# Nanobody mutants against the putative deoxyribonuclease YcfH

The target was the putative deoxyribonuclease YcfH: MLIDSHCHLDFEALAADIEGVMARAAAAGVTGMVTISTWVDKFSTYADIAERFPNVWCSVGTHPHNADQELHIQTEDLVRLSAHPRCIAIGEAGLDYFYDNAPREAQEIGLRRHIAAARITRLPLVIHSRQADDDMAAILEEETGQGAFPFVLHCFTAGMDLAQRALALGGYISFSGIITFKNAKEIQDVAAMVPADRYLVETDAPYLAPIPHRGQSNEPSFVRHTAEKVAEIRGVTLEQVGRESTANFGRLFAKSGVK

The starting nanobody, numbered sequentially rather than by an antibody scheme, was: EVQLVESGGGVVQPGGSLRLSCAASGFTLVVFVNYWYRQAAGIERELIASIDREGRKKYVDSVKGRFTISRDNSENTMYLQMNSLRAEDTGLYYCASRLDYTDPDEPDGRYWGQGTLVTVSS

Predicted structure:
Amino acid sequence: MLIDSHCHLDFEALAADIEGVMARAAAAGVTGMVTISTWVDKFSTYADIAERFPNVWCSVGTHPHNADQELHIQTEDLVRLSAHPRCIAIGEAGLDYFYDNAPREAQEIGLRRHIAAARITRLPLVIHSRQADDDMAAILEEETGQGAFPFVLHCFTAGMDLAQRALALGGYISFSGIITFKNAKEIQDVAAMVPADRYLVETDAPYLAPIPHRGQSNEPSFVRHTAEKVAEIRGVTLEQVGRESTANFGRLFAKSGVK
Amino acid sequence: EVQLVESGGGVVQPGGSLRLSCAASGFTLVVFVNYWYRQAAGIERELIASIDREGRKKYVDSVKGRFTISRDNSENTMYLQMNSLRAEDTGLYYCASRLDYTDPDEPDGRYWGQGTLVTVSS
């Protein structure tokens, strides 16, 4: 039994056949998933999807690519919207220096507002961090000094230093299909190191399809391939990865009610 | 066997229109960021339009209001509609798609087409 902790069910590639997507996920043993916000302005879309399917939850937040276009969104807006029964997380928010689609100052303002919302609500922050390790680690350490908040580094692509600093702060690490790629050695080393009670699995669907589906549209059913790779790296069974990652999901996303 | 193939280039008079196509094979176009570039003779390749994975479109100032990027997911094809063409729009037009994660065979993360020639002359 597996949970896809991060996907985008509202994106055209998935939304066009959402019933098929959900059926294939169930057949693959995926028992739950979180559809993650990229725009606060689209929150009703994410919430509507989560209400249609009993095993789907949502988040509220502004993706760093959109940070400069949602500077009007305040911490209080995130807190208010996150009260929705199916909203179990704040995010996705963070830093992306790989695409660099928004000014970095706007990304940081947005990130700190989302951290404040996670601190207030005690809902986990789903963090996007891409080629921004030093800044992300520094911000997480500074903001934790102002009060702890639960969080996960989603779709982990960073180095060992950020992983260790995040874990030291009580954070979680989530692995996507990238872990199956031949050139993913550093990410695989993190997967070998991470404590059994601090990791999750995800697809980031429709993106980043794991081998053998590389180049195709990803979907929640493919998280099984990522979990199998995690099991291989850690020297454990798929069933153990399912139990550990599900327990970790329930602890981090406590509002989900998953045990 | 990843491939991008442009078509629709040709000779057109100033003020005319052309529609370029970029057919993708070996990968799913909509899950990547997609681009149109152009290259005039003796000049570096210039990014002119993009469409991201959520459908957000961007254009350089010189083509805003005249060019439209779009895609058809069922045909795995991207388009560039070019209206009100000017002589300075003459050049070789390329489509490209960017991977989310780099590949040893594509270290900058982009797949490129071969180009299609657009000539705007009276």
């Amino acid at each position: 039994m597996l949970i896809d902790s991060h996907c985008h069910l509202d994106f055209e590639a998935l939304a066009a056949d959402i019933e098929g997507v959900m059926a294939r996920a169930a057949a693959a043993g995926v028992t739950g998933m979180v559809t993650i916000s990229t725009w606060v302005d689209k929150f009703s879309t994410y919430a509507d999807i989560a209400e249609r399917f009993p095993n789907v939850w949502c988040s509220v937040g502004t993706h760093p690519h959109n940070a400069d276009q949602e500077l009007h969104i305040q911490t209080e807006d995130l807190v208010r919207l996150s009260a929705h029964p199916r909203c179990i997380a704040i995010g996705e928010a963070g830093l992306d220096y790989f695409y660099d689609n928004a000014p970095r100052e706007a990304q940081e303002i947005g990130l700190r507002r989302h951290i404040a919302a996670a601190r207030i609500t005690r809902l986990p922050l789903v963090i996007h961090s891409r080629q921004a390790d030093d800044d992300m680690a520094a911000i997480l350490e500074e903001e934790t000094g102002q009060g702890a908040f639960p969080f996960v580094l989603h779709c982990f692509t960073a180095g060992m230093d950020l992983a260790q600093r995040a874990l030291a702060l009580g954070g979680y690490i989530s692995f996507s299909g990238i872990i199956t790629f031949k050139n993913a050695k550093e990410i695989q080393d993190v997967a070998a190191m991470v404590p059994a009670d601090r990791y999750l699995v995800e697809t980031d669907a429709p993106y980043l399809a794991p081998i053998p589906h590389r180049g195709q549209s990803n979907e929640p059913s493919f998280v099984r391939h990522t979990a199998e790779k995690v099991a291989e790296i850690r020297g454990v069974t798929l069933e153990q990865v399912g139990r550990e990652s599900t327990a970790n999901f329930g602890r981090l996303f406590a509002k989900s009610g998953v045990k | 066997e990843v491939q991008l193939v442009e078509s629709g280039g040709g000779v057109v008079q100033p003020g005319g229109s052309l529609r370029l196509s970029c057919a993708a094979s070996g990968f799913t176009l909509v899950v990547f960021v997609n681009y149109w570039y152009r290259q005039a003779a003796g000049i570096e390749r210039e990014l002119i339009a993009s469409i991201d994975r959520e459908g957000r479109k961007k254009y350089v100032d010189s083509v805003k209001g005249r060019f439209t990027i779009s895609r058809d997911n069922s045909e795995n094809t991207m388009y560039l509609q070019m209206n009100s063409l000017r002589a300075e729009d003459t050049g070789l037009y390329y489509c490209a798609s960017r991977l989310d994660y780099t590949d040893p065979d594509e270290p900058d993360g982009r797949y490129w087409g071969q180009g299609t020639l657009v000539t705007v002359s009276s």

All structures and binding effects here came from computation, not from measurement.

## CDR1 and the surface around target Pro206

The first mutant, with phenylalanine in place of Val30 in CDR1 and aspartate in place of Glu106 in CDR3, had about the same predicted affinity as the start. Val30 had made no steady contact, whereas the larger ring reached the target's helical Ala13. Neither acid at 106 engaged the target, and binder Glu54 lost its hydrogen bond to target Thr38. The starting design remained the current lead.

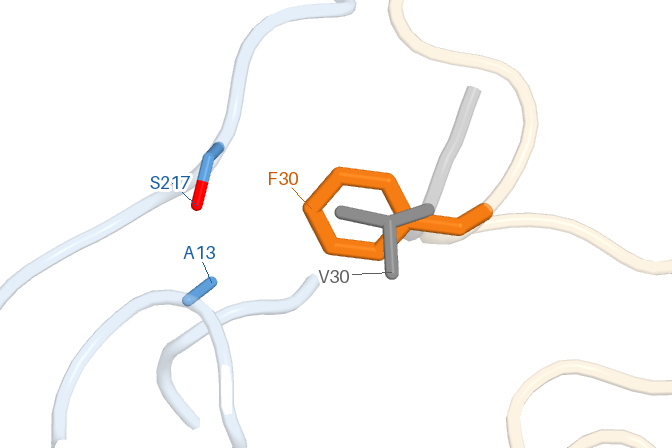
Phenylalanine (orange) in place of binder Val30 (gray), with target Ala13 and Ser217 in blue. Throughout, dashed lines are the polar contacts of just the one model drawn; a bond that most other predictions lack is treated as absent in the text.

Grafting the same two mutations onto the current lead together with asparagine in place of Arg110, in CDR3, improved its predicted grip. Phe30 now lay against target Pro206 as well as Ala13, binder Val31 moved from Pro206 to target Tyr207, and binder Asp52 gained a hydrogen bond to target Asn101. Only Asn110 distinguished this mutant from the previous one, yet neither it nor the arginine held the target, so its effect was presumably indirect. All three mutations were carried forward.

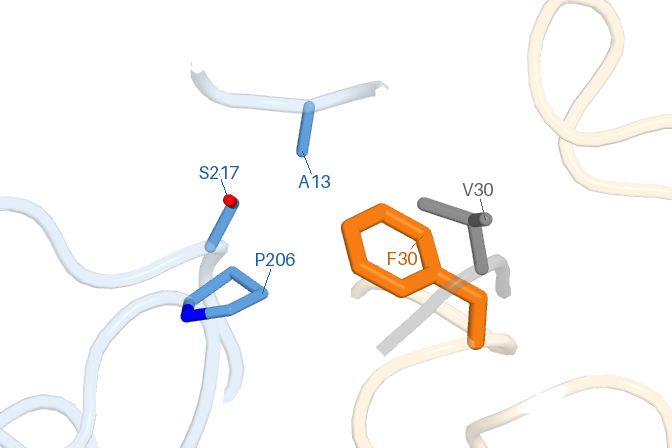
Phenylalanine in place of binder Val30, with target Ala13, Pro206 and Ser217.

As far as predicted binding went, isoleucine in place of both Val31 in CDR1 and Arg98 in CDR3 was beneficial. Ile31 kept the valine's contact with target Tyr207 and added Gly215 and Gln216. Arg98 had leaned on target Phe98, while Ile98 had no steady partner. Nearby, binder Leu99 met target Arg214, and binder Asp100 formed a salt bridge with target Arg130. Removing a positive charge may have suited this arginine-bearing surface, although this comparison could not divide the credit. Both mutations entered the current lead.

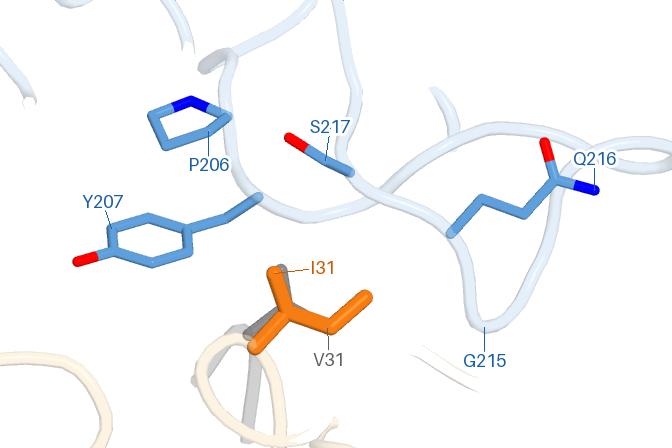
Isoleucine in place of binder Val31, with target Tyr207, Gly215 and Gln216.

## CDR3 and target Arg130

Within CDR3, tryptophan in place of Leu99 and threonine in place of Tyr101 strongly disfavored modelled binding. Trp99 added target Phe181 and Leu208 to the leucine's contact with Arg214. Tyr101, however, had nestled among target Arg130, Thr157, Ile178, Phe181 and Leu208, with backbone hydrogen bonds to Asn183 and Arg214, and the threonine merely grazed target Phe98. Emptying that largely hydrophobic pocket was the likelier cause, and neither mutation was kept.

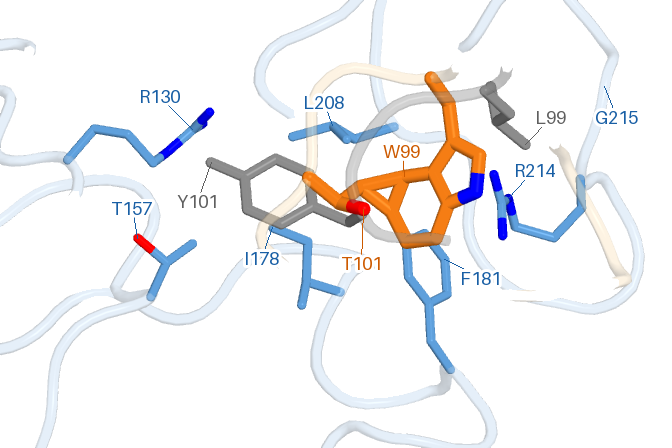
Threonine in place of binder Tyr101 and tryptophan in place of Leu99, with target Arg130, Ile178, Phe181, Leu208 and Arg214.

With glycine in place of Asp100 as the only mutation, the predicted complex weakened sharply. The aspartate had hydrogen-bonded to target Tyr99 and paired with the charge of Arg130, whereas glycine offered Arg130 only a backbone hydrogen bond. Losing the carboxylate probably explained this, perhaps along with a floppier CDR3. Asp100 stayed.

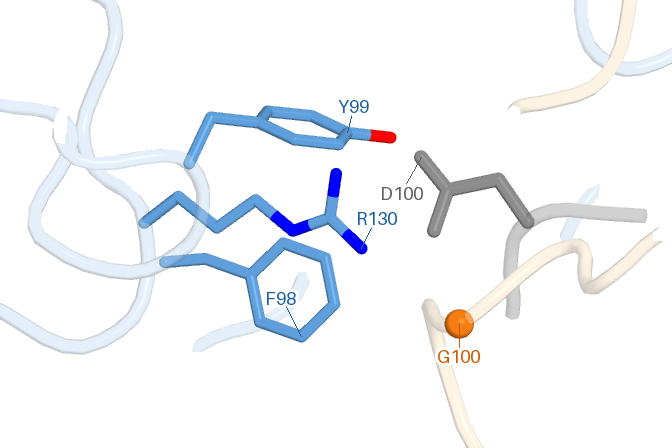
Glycine in place of binder Asp100, with target Phe98, Tyr99 and Arg130.

## The target loop from Pro206 to Ser217

The mutant with methionine in place of Phe30, phenylalanine in place of Ile31 and tyrosine in place of Leu99 was predicted to be a worse binder. Met30 gave up the ring's contacts with target Ala13, Pro206 and Ser217. Phe31 took these over, while losing the isoleucine's contact with target Gly215. The new tyrosine reached beyond target Arg214 to hydrogen-bond with the backbone of Leu208 and Ala209, but binder Asp100 and Thr102 lost their hydrogen bonds to Arg214. The added bulk may have unsettled both binder loops, and the current lead was unchanged.

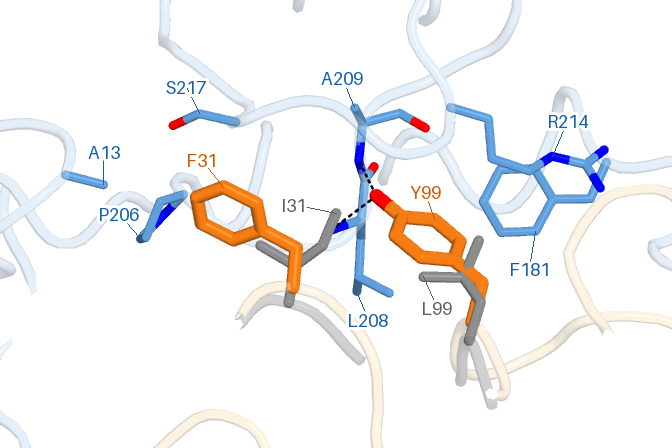
Phenylalanine in place of binder Ile31 and tyrosine in place of Leu99, with target Ala13, Pro206, Leu208, Ala209 and Arg214.

Valine in place of Ile31, a return to the starting residue, brought a gain in predicted affinity. Both side chains touched target Tyr207, Gly215 and Gln216, and a backbone hydrogen bond to target Arg214 simply passed from binder Asp100 to Asp108, so the contacts did not explain the gain. The result did point to Ile98 as the helpful half of the earlier pair of isoleucines. This mutant became the current lead.

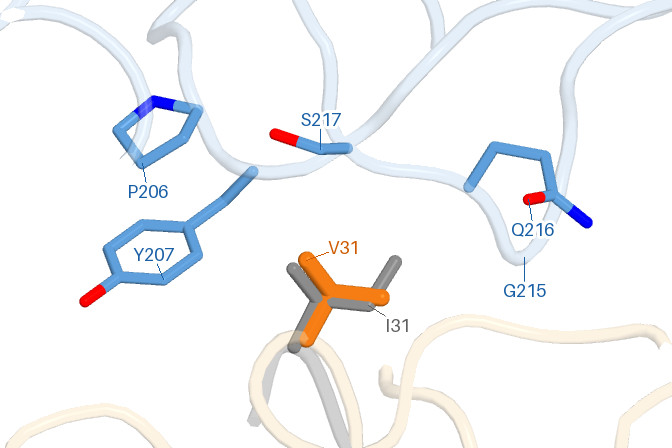
Valine in place of binder Ile31, with target Tyr207, Gly215 and Gln216.

Putting glutamate in place of Leu99 and tyrosine in place of Asp100 loosened the current lead's modelled grip. Glu99 turned the leucine's contact with target Arg214 into a salt bridge and also touched Phe181. Tyr100 hydrogen-bonded to target Asp96 and rested against target Tyr99, Arg130 and Leu208, but could not reproduce the aspartate's salt bridge. An acid one position away apparently did not replace the one facing Arg130, though either mutation could have contributed. Both were dropped.

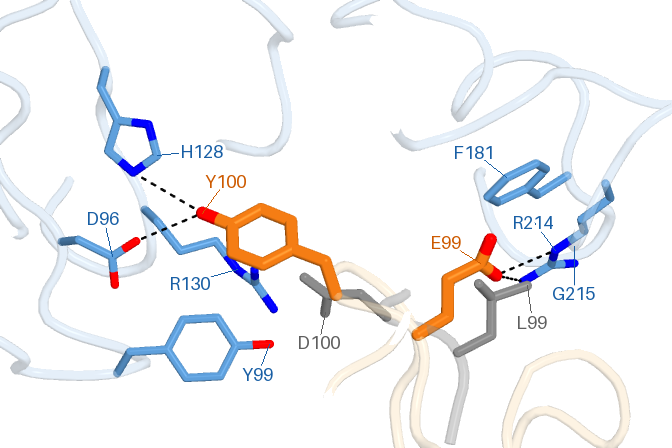
Tyrosine in place of binder Asp100 and glutamate in place of Leu99, with target Asp96, Tyr99, Arg130, Phe181 and Arg214.

For computed binding, leucine in place of Val31 with isoleucine in place of Arg53, in CDR2, was highly detrimental. Both positions still touched target Tyr207, but Leu31 exchanged target Gly215 and Gln216 for Pro206 and Ser217. The nanobody shifted on the target, and its Gly26 and Thr28 lost their hydrogen bonds to target Gln216. The longer leucine may have displaced CDR1, although the loss of Arg53 could not be cleared of blame. Neither mutation was retained.

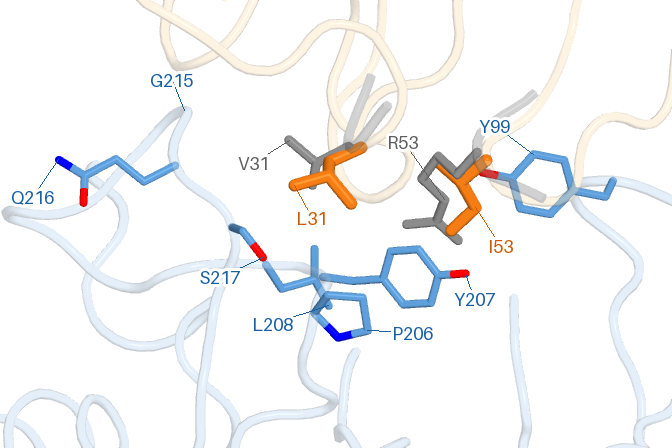
Leucine in place of binder Val31 and isoleucine in place of Arg53, with target Pro206, Tyr207, Gln216 and Ser217.

## The pocket at target Phe181 and the rim at Gly215

In CDR3, proline in place of Tyr101 heavily disfavored predicted binding. Proline sat against target Phe98, abandoning the pocket and the backbone hydrogen bonds to target Asn183 and Arg214. It has neither an aromatic ring nor an amide hydrogen, and it restricts the backbone, so both packing and loop shape plausibly suffered. Binder Arg53 also came close to the like charge of target Arg130. The current lead kept its tyrosine.

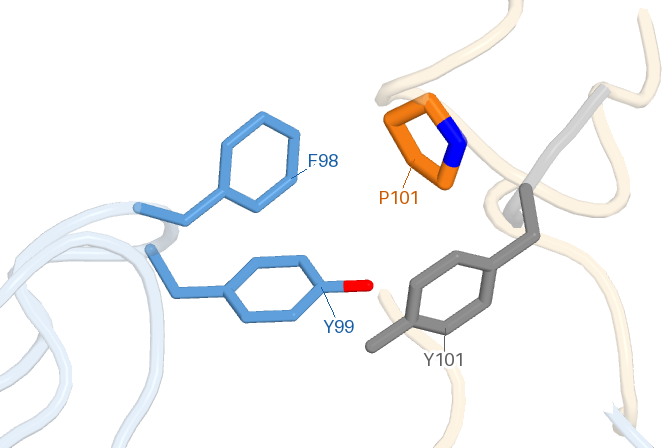
Proline in place of binder Tyr101, with the previous binder laid onto the new pose beside target Phe98 and Tyr99.

Owing to glutamate in place of Thr28 in CDR1 and glycine in place of Tyr101, the modelled complex became far weaker. Glu28 preserved the threonine's hydrogen bonds to the backbone of target Gly215 and Ser217 but let go of Gln216. Gly101 only brushed target Arg130, Ile178 and Phe181, and neighboring binder Thr102 and Asp103 lost hydrogen bonds. A vacant pocket was again the probable main cause, leaving the effect of Glu28 unresolved. The mutant was set aside.

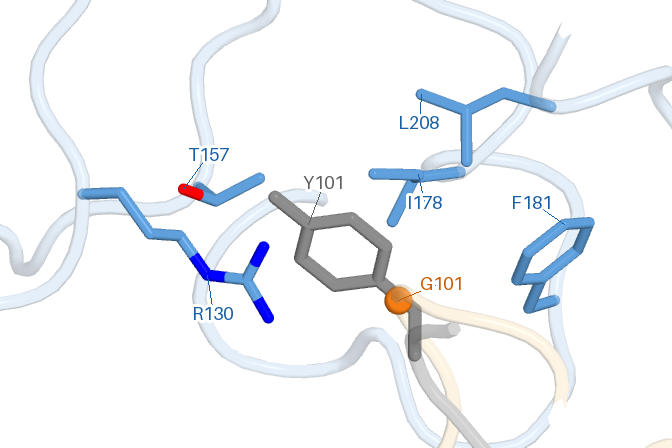
Glycine in place of binder Tyr101, with target Arg130, Thr157, Ile178, Phe181 and Leu208.

Glutamine in place of Phe27, in CDR1, gave what was predicted to be a poorer binder. The phenylalanine had only skimmed target Gly215 and Gln216, and glutamine still skimmed Gly215, so direct contacts explained little. Binder Val31 lost touch with target Tyr207, and the ring may have helped to shape CDR1. Phe27 was retained.

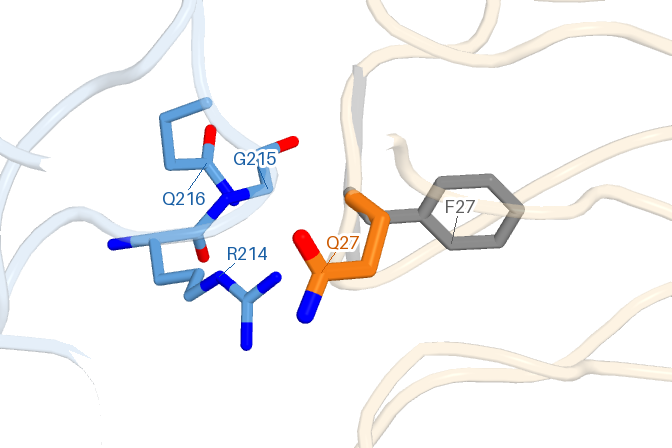
Glutamine in place of binder Phe27, with target Arg214, Gly215 and Gln216.

The mutant with tryptophan in place of Tyr101 roughly matched the current lead in predicted affinity. The indole occupied the same pocket, gaining target Ile187, losing Leu208 and preserving the backbone hydrogen bonds. The tyrosine's hydrogen bond to target Arg130 disappeared at no evident net cost, suggesting that aromatic bulk mattered more than the hydroxyl. The current lead stood.

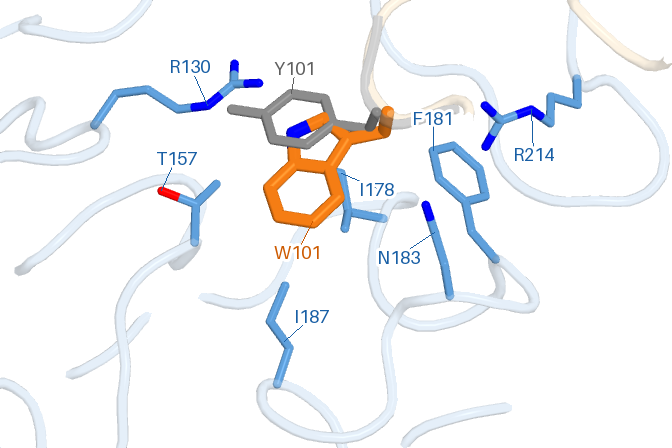
Tryptophan in place of binder Tyr101, with target Arg130, Thr157, Ile178, Phe181 and Ile187.

Introducing tyrosine in place of Phe27 and aspartate in place of Thr102, in CDR3, loosened the predicted hold on the target. Tyr27, like phenylalanine, scarcely reached target Gly215. Asp102 lost the threonine's hydrogen bond to target Arg214 and only grazed Asn183, while binder Tyr101 parted from target Arg130. The aspartate may have disturbed its neighbor's seating, but the two mutations were not tested separately. Neither was adopted.

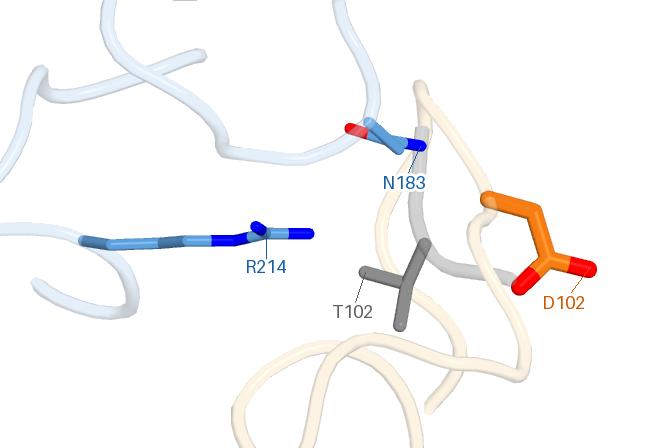
Aspartate in place of binder Thr102, with target Asn183 and Arg214.

## The interface as a whole

The best design was predicted to bind far better than the start, with a confidently modelled interface. It carried phenylalanine in place of Val30, isoleucine in place of Arg98, aspartate in place of Glu106 and asparagine in place of Arg110.

Its sequence was: EVQLVESGGGVVQPGGSLRLSCAASGFTLFVFVNYWYRQAAGIERELIASIDREGRKKYVDSVKGRFTISRDNSENTMYLQMNSLRAEDTGLYYCASILDYTDPDDPDGNYWGQGTLVTVSS

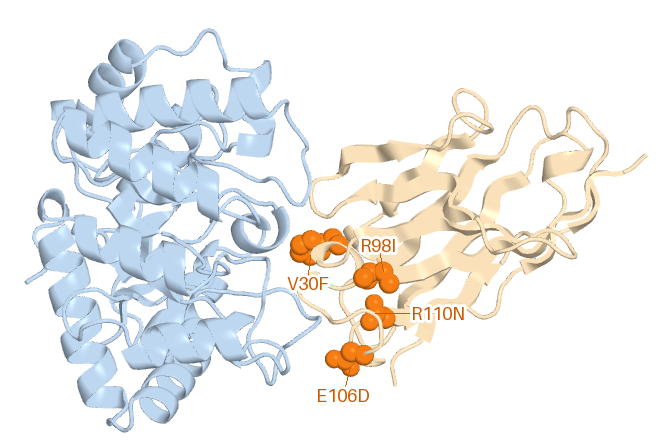
The final complex, with the target pale blue, the binder pale orange and the side chains that differ from the start as orange spheres.

In CDR3, the predictions favored aspartate at binder position 100, facing target Arg130 and Tyr99, and a large aromatic at 101, either tyrosine or tryptophan, in the pocket by target Ile178 and Phe181. Leu99 and Thr102 flanked this pair against target Arg214. Uncharged residues were preferred to arginine at 98 and 110, despite making no steady contact. Binder Asp106 ended in a salt bridge with target Lys182, though its own contribution was never isolated.

In CDR1, the favored arrangement had phenylalanine at 27, threonine at 28 hydrogen-bonding along target Gly215 to Ser217, phenylalanine at 30 against target Ala13 and Pro206, and a compact valine at 31 beside target Tyr207. The evidence for 28 and 30 came only from combined mutations. The predictions argued against small residues or proline at 101, removing the acid at 100, enlarging 31 and placing glutamine at 27, even when new contacts appeared elsewhere.